Shaping a minibinder against a Ruminococcus 4'-phosphopantetheinyl transferase

The starting design is a helical minibinder of 81 residues that lays its first helix across a 4'-phosphopantetheinyl transferase family protein from Ruminococcus, with its second helix making further contacts. All structures and outcomes here come from a computational model and have not been checked by experiment.

Target: MCYTVTSIYAVKIPERLDNNNGRREHKAGRMLLNYGLREMYGLEPDDGLVEQGPSGKPHLVNYPKIHFNISHSGGYAVCAIGPEPVGVDIEFWRALDYGRLAGKAFAEEEKKELESSCDPQRFFFDRWVEKESYLKWKGTGITRDMKEIDCLDGWNCHFELSEGCSCAIWSEKPMKLKICNIDYYELFEDDRMQ

Starting design: EEEEEEEREELLEVIAFLVERILKRYGRDFDPIVERLKRALKDDVRKYSEEVRKIIRDAMSEYGDYYESLVDAIIERLKER

In silico complex, binder last:
């Protein structure tokens, strides 16, 4: 049995650099895509290579069999790239009122599970990235409330990136994941001197 | 009093988290943004109108010169039934 392989490229923004309200994370995600496209497919990035789809999910122009998805949080960015549609989401934990969040974003059964959990922070963010990666995998302009996401179709997997970070990927079929950590300055040589 | 202010602050942090994530997911496609925010915020928009406006403005601060009119448009649509 041969599983499809999807690569997850990841990068950490050095702590000394200002994240600029998440702009560095966003740019880093796009640079991971460019890096991975070159490494896996020999493609050089140009202006018009990536377009937003009808639902806002970006895709490659002229390369419909190459799929990617990007997420960033907490000074990290990831880009999943491979031959199958995917959704990926990462979220660093932060102190929040998880009871209120669950009341707004989760079904009643999930809220009860959260309330009885011995680690409500991990429970909330693990469930959150599952739902987000699912929505991103579907790629539809569905305006469904996260409470209404009760579908279990497809396949999902959690992966590890850093302590205190929930990470999930969703696809139609099981995949083998190859995690590739990239040095920030390999993507942004000019920032090395700042 | 003090408990009420803490409860209000916790609610606003939850709202900010949801707003940030909805905007991040839908980019500049405002119809899905409005629909999702309406469901998540419900009556909170009317009850905490100025706080919600500030949260949306802060989340959209990187959208360019005229993002204020976009913020106003979103708020007006959120207050509609």
């Amino acid at each position: 049995m041969c599983y499809t392989v999807t690569s997850i490229y990841a990068v950490k923004i050095p702590e000394r650099l200002d994240n600029n309200n998440g702009r560095r994370e966003h740019k880093a995600g796009r640079m991971l895509l460019n890096y991975g496209l070159r490494e896996m497919y020999g493609l050089e990035p140009d202006d018009g290579l990536v377009e937003q789809g009808p639902s806002g999910k970006p895709h490659l122009v002229n390369y419909p069999k190459i799929h990617f998805n990007i997420s960033h949080s907490g000074g990290y960015a990831v880009c999943a790239i491979g031959p199958e549609p995917v959704g990926v989401d990462i979220e660093f934990w932060r102190a929040l009122d998880y009871g209120r969040l669950a009341g707004k974003a989760f079904a009643e059964e999930e809220k009860k599970e959260l309330e009885s959990s011995c680690d409500p922070q991990r429970f909330f963010f693990d469930r959150w990235v599952e739902k987000e990666s699912y929505l991103k995998w579907k790629g539809t302009g569905i305006t469904r409330d996260m409470k209404e996401i009760d579908c279990l179709d497809g396949w999902n997997c959690h992966f590890e990136l850093s302590e205190g970070c929930s990470c999930a990927i969703w696809s139609e079929k099981p995949m083998k994941l190859k995690i590739c950590n990239i040095d920030y300055y390999e993507l942004f040589e000019d920032d090395r001197m700042q | 009093e003090e408990e009420e202010e803490e409860e209000r602050e916790e609610l606003l942090e939850v709202i900010a988290f949801l707003v940030e994530r909805i905007l991040k997911r839908y980019g500049r496609d405002f119809d899905p943004i409005v629909e999702r925010l309406k469901r998540a915020l419900k009556d909170d928009v009317r009850k905490y109108s100025e706080e919600v406006r500030k949260i949306i403005r802060d989340a959209m601060s990187e959208y360019g010169d005229y993002y204020e009119s976009l913020v106003d448009a979103i708020i007006e649509r959120l207050k509609e039934r």

On the binder's first helix, V14, F17 and L18 lie against a largely hydrophobic target surface that includes L101, W128 and the stem of K104. Charged residues surround this patch: binder E7, E20, R21 and R25 pair with target R100, R94, E91 and E132, respectively. Each mutant is compared with the parent, meaning the best design so far.

The mutant E7W, V14Q is predicted to bind far worse. In the parent, E7 forms a salt bridge with target R100, and V14 nestles among target D97, R100, L101 and K104. The mutant has no reliable pose, but removing a charge pair and putting an amide in a hydrophobic site are both plausible costs.

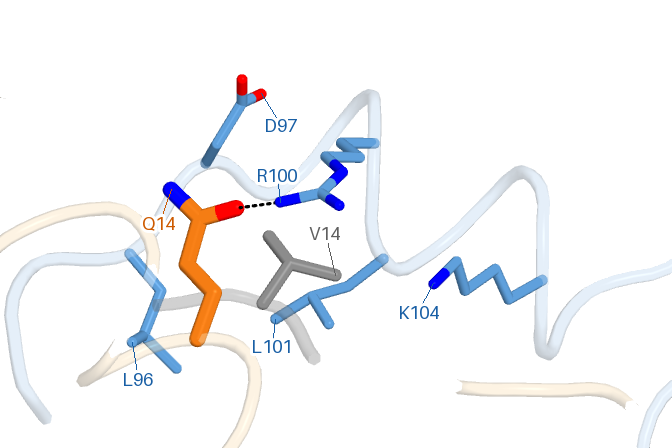
V14Q near target D97, R100, L101 and K104, with the old side chain in gray, the new one in orange and target residues in blue. Each close-up shows one of several predicted models, with close polar atoms joined by dashes; some don't hold up in repeat predictions, and the text doesn't count them.

With L11Q and E62Q, predicted affinity decreases sharply. Parent L11 rests against target R100, and E62, on the fourth helix, touches target N21. The model cannot place the mutant with confidence, and these modest contacts do not explain so large a loss.

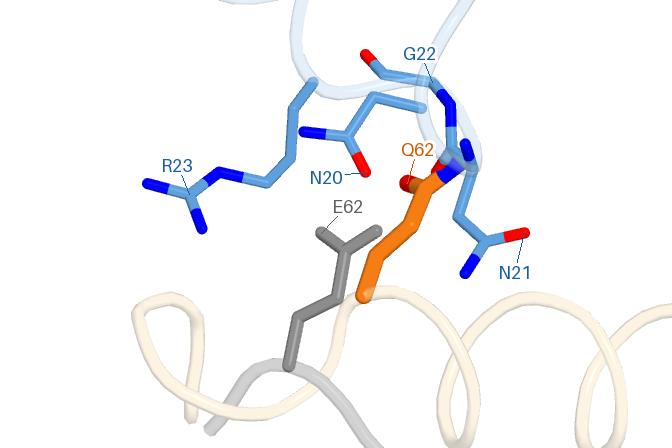
E62Q near target N20, N21, G22 and R23, with the mutant laid onto the earlier design's pose.

The pair E10F, L18K is strongly disfavored by the calculation. Parent E10 sits near the like charge of target D97, while L18 fits against target L101, K104 and W128. No dependable pose emerges. A lysine at 18 would bring positive charge into a greasy site beside target K104, perhaps outweighing any relief at position 10.

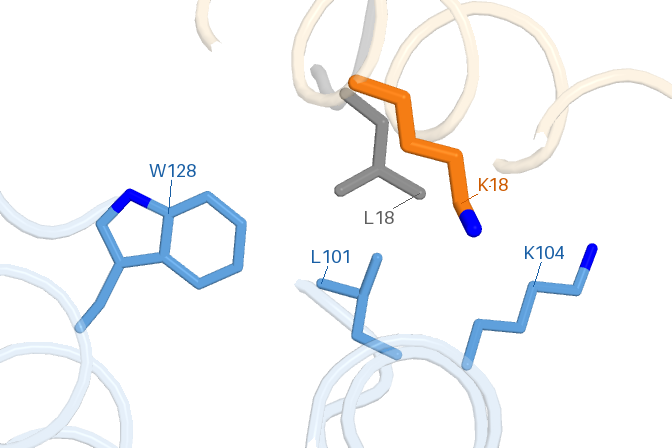
L18K with target L101, K104 and W128.

Together, E10R, F17L and E35F are predicted to be highly deleterious. Arginine at 10 could in principle pair with target D97, and E35 only grazes target T143. F17, however, fills a broad pocket lined by target R94, L96, L101, F124, F125 and W128. The smaller leucine may underfill it, though the mutant's pose is too uncertain to tell.

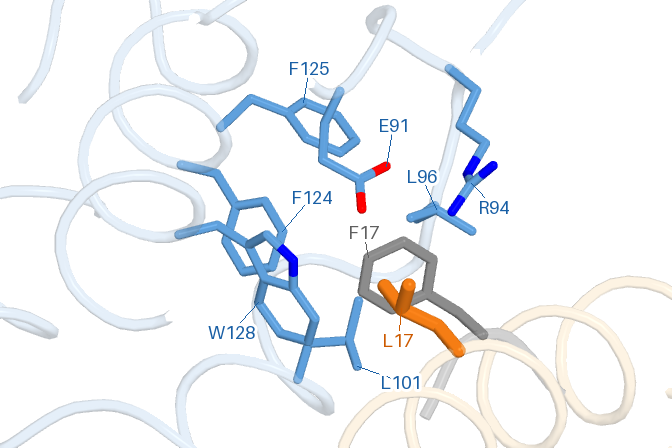
F17L among target E91, R94, L96, L101, F124, F125 and W128.

Combining R21Q, R25E and R39F gives a large increase in predicted affinity. R21 pairs with target E91 but lies close to the positive R94. Neutral Q21 hydrogen-bonds to target E91 and W128, and binder K24 takes up the salt bridge to E91. At 25, reversing the charge trades target E132 and L135 for a salt bridge with K136, despite the nearby acid D89. On the second helix, F39 gives up the arginine's hydrogen bond to the backbone of target T143 and lies against R144 and D145. Shedding positive charge near the target's basic residues may help, but the individual contributions cannot be separated. This mutant becomes the parent.

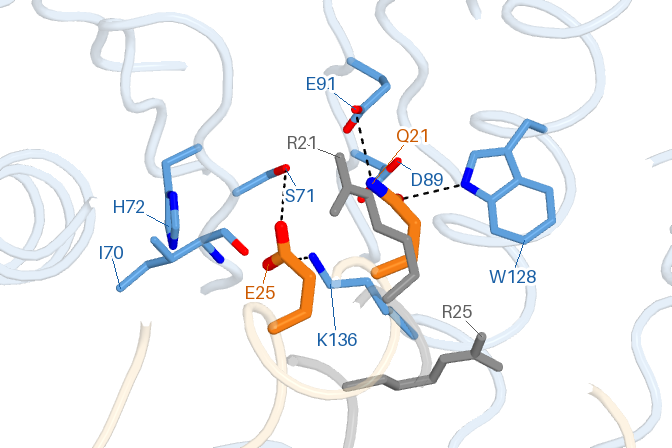
R21Q and R25E with target H72, D89, E91, W128 and K136.

The mutant V14D, L18M, K24Q is predicted to bind much worse and has no trustworthy pose. Aspartate puts a charge where V14 meets target L101, and methionine changes the shape that L18 presents to target W128. Glutamine cannot keep the salt bridge from K24 to target E91, and may disturb its hydrogen bond to the backbone of target H72. Any of these could contribute.

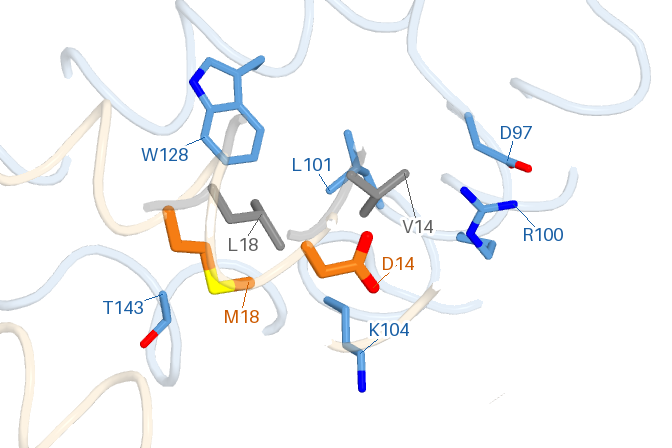
V14D and L18M with target D97, R100, L101, K104 and W128.

L11A with A40L is predicted to be beneficial. Alanine at 11 still touches target R100, so a large side chain seems unnecessary there. Residue 40 keeps its backbone hydrogen bond to target K104, and binder E62 gains one to the backbone of target G22. These small differences do not clearly account for the gain. Both substitutions are carried forward.

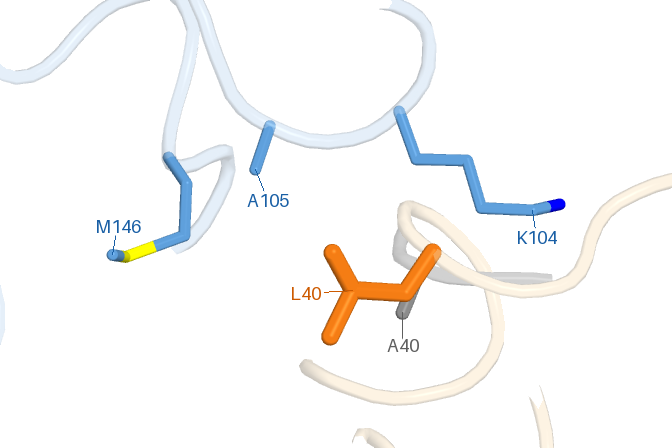
A40L near target K104, A105 and M146.

Predicted affinity falls steeply with L18I, F39V and D44M. Isoleucine at 18 keeps target L101 but loses K104 and W128, which suggests that shape matters here as well as hydrophobicity. The shorter V39 reaches target D145 but no longer R144. M44, on the third helix, touches target K104 without the salt bridge that aspartate makes.

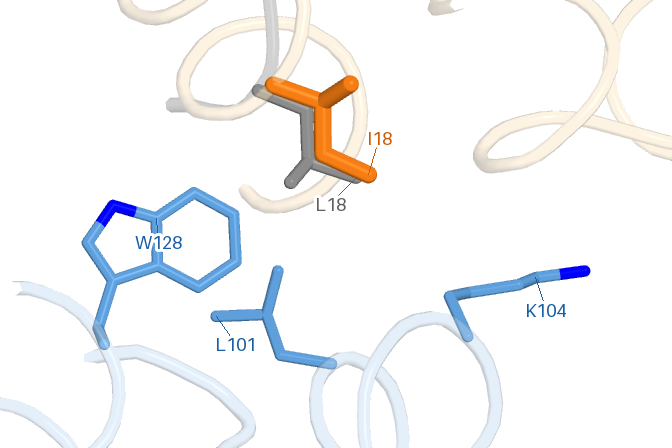
L18I beside target L101, K104 and W128.

The calculation disfavors L18E with Y26S. E18 gains a salt bridge to target K104 but loses the leucine's contact with W128, and S26 lacks the tyrosine's contact with target G56. Along the same helix, binder E7, V14 and F17 lose target R100, K104 and F124, respectively. The new charge pair apparently does not repay these losses.

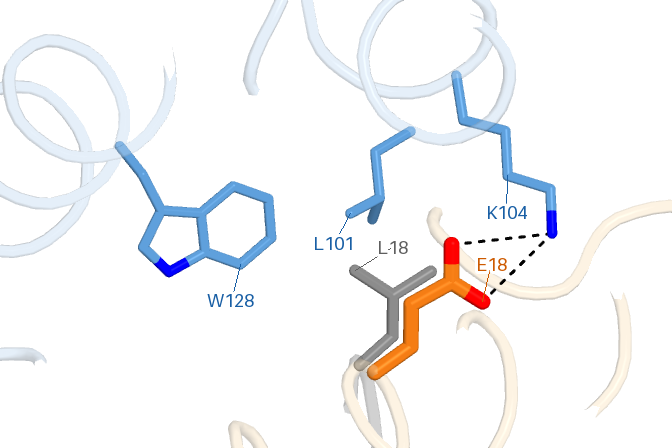
L18E alongside target L101, K104 and W128.

E25W and F39Y together are predicted to be harmful. Tryptophan lies against target L135 and K136, but cannot form the glutamate's salt bridge to K136. Tyrosine differs from phenylalanine by just a hydroxyl, yet leaves target R144 and D145 and only brushes K104 and K147. Binder E35 and R36 also lose contact with target R144, so the second helix seems less well seated.

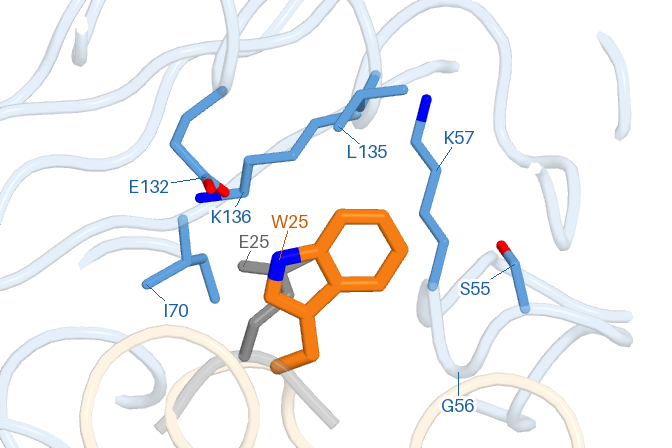
E25W with target residues including E132, L135 and K136.

The mutant F17W, L23I is predicted to bind better. W17 touches the same target residues as F17, including L96, L101, F124, F125 and W128, and its larger ring may fill the pocket more completely. Position 23 makes no lasting target contact before or after, although an indirect effect is possible. Binder E35 gains a salt bridge to target R144, while Q21 loses its hydrogen bond to target W128. This mutant is the new parent.

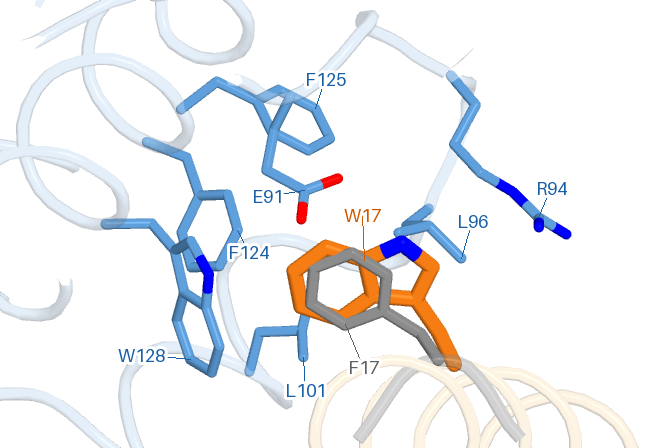
F17W among target E91, R94, L96, L101, F124, F125 and W128.

With R36A and S49P, predicted affinity decreases. In the parent, R36 pairs with target E132 and lies along L135 and R144. Alanine touches only target I142, and binder E35 also loses its hold on target R144. Position 49 stays off the interface, but proline could strain the fourth helix, so the loss may have more than one source.

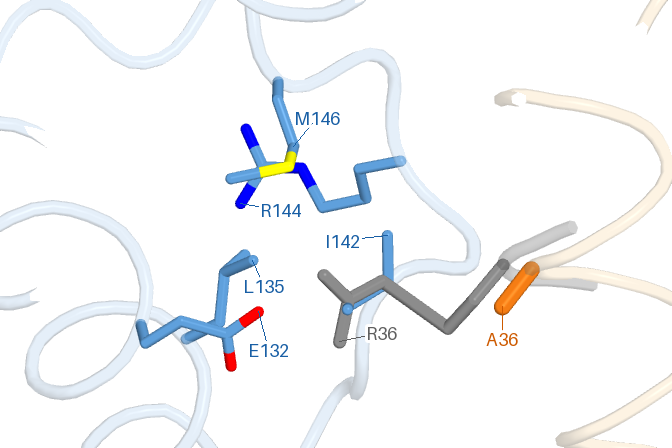
R36A with target E132, L135, I142, R144 and M146.

E13D with I22V is predicted to be neutral. The shorter acid exchanges contact with target L96 for a salt bridge to R94, possibly an even trade. Neither residue at 22 engages the target steadily. The parent is retained.

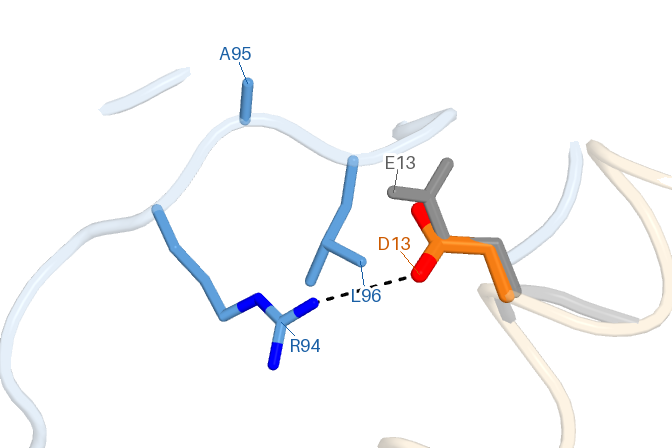
E13D near target R94, A95 and L96.

The pair I22V, Y66L leaves predicted affinity about the same. Neither this first-helix position nor the loop position 66 makes a stable target contact before or after, which fits the outcome. Neither substitution is kept.

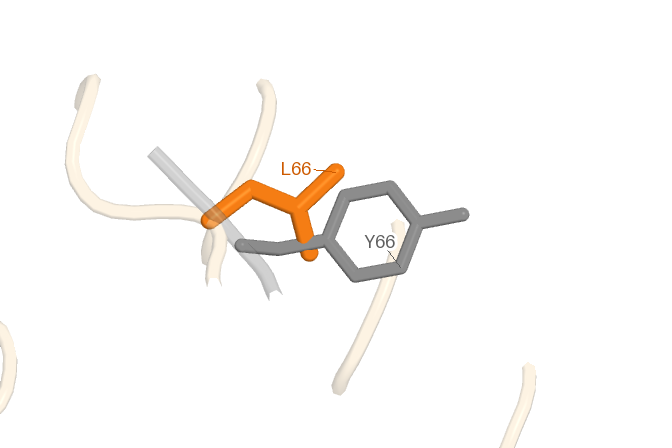
Y66L, with no target residue close enough to be drawn.

E13D with R46K is predicted to be harmless, but offers no gain. D13 again swaps target L96 for a salt bridge with R94, and position 46, on the third helix, stays positive and off the interface. The parent is unchanged.

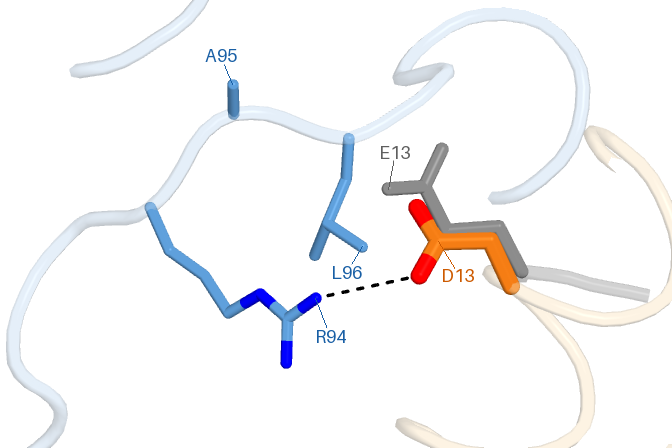
E13D with target R94, A95 and L96.

The best design overall carries L11A, F17W, R21Q, L23I, R25E, R39F and A40L. It is predicted to bind far better than the starting design, with a confidently modelled interface.

Final design: EEEEEEEREEALEVIAWLVEQIIKEYGRDFDPIVERLKFLLKDDVRKYSEEVRKIIRDAMSEYGDYYESLVDAIIERLKER

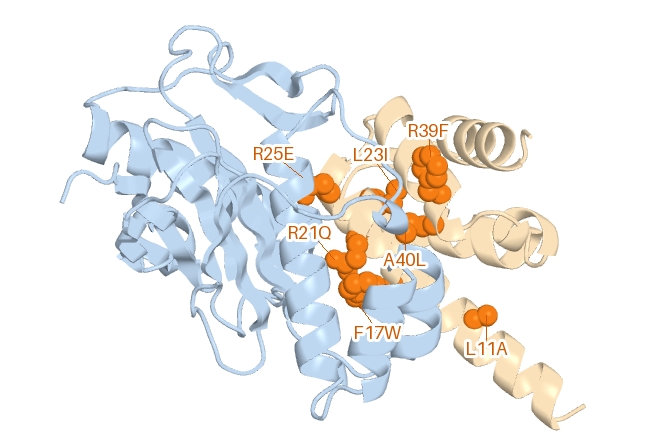
The final complex, with the target in pale blue, the binder in pale orange and the side chains that differ from the start as orange spheres.

For this target, the predictions favor a hydrophobic center on the binder's first helix: a large aromatic at 17, with tryptophan in the best design, flanked by valine at 14 and leucine at 18 against target L101, K104 and W128. Every mutant that alters 14 or 18, or shrinks 17, is predicted to bind worse, though each also carries other substitutions.

Around that center, the calculation favors side chains that complement the local charge: neutral glutamine at 21, lysine at 24 for target E91, glutamate at 25 for target K136, arginine at 36 for target E132, and aspartate at 44 for target K104. Phenylalanine at 39 suits the surface at target R144 and D145. Position 11 can be as small as alanine, and 13, 22, 46 and 66 tolerate the modest changes tried. The predictions argue against polar or charged residues in the hydrophobic center, against giving up the salt bridges around it, and against assuming that a similar side chain will fit at 18 or 39.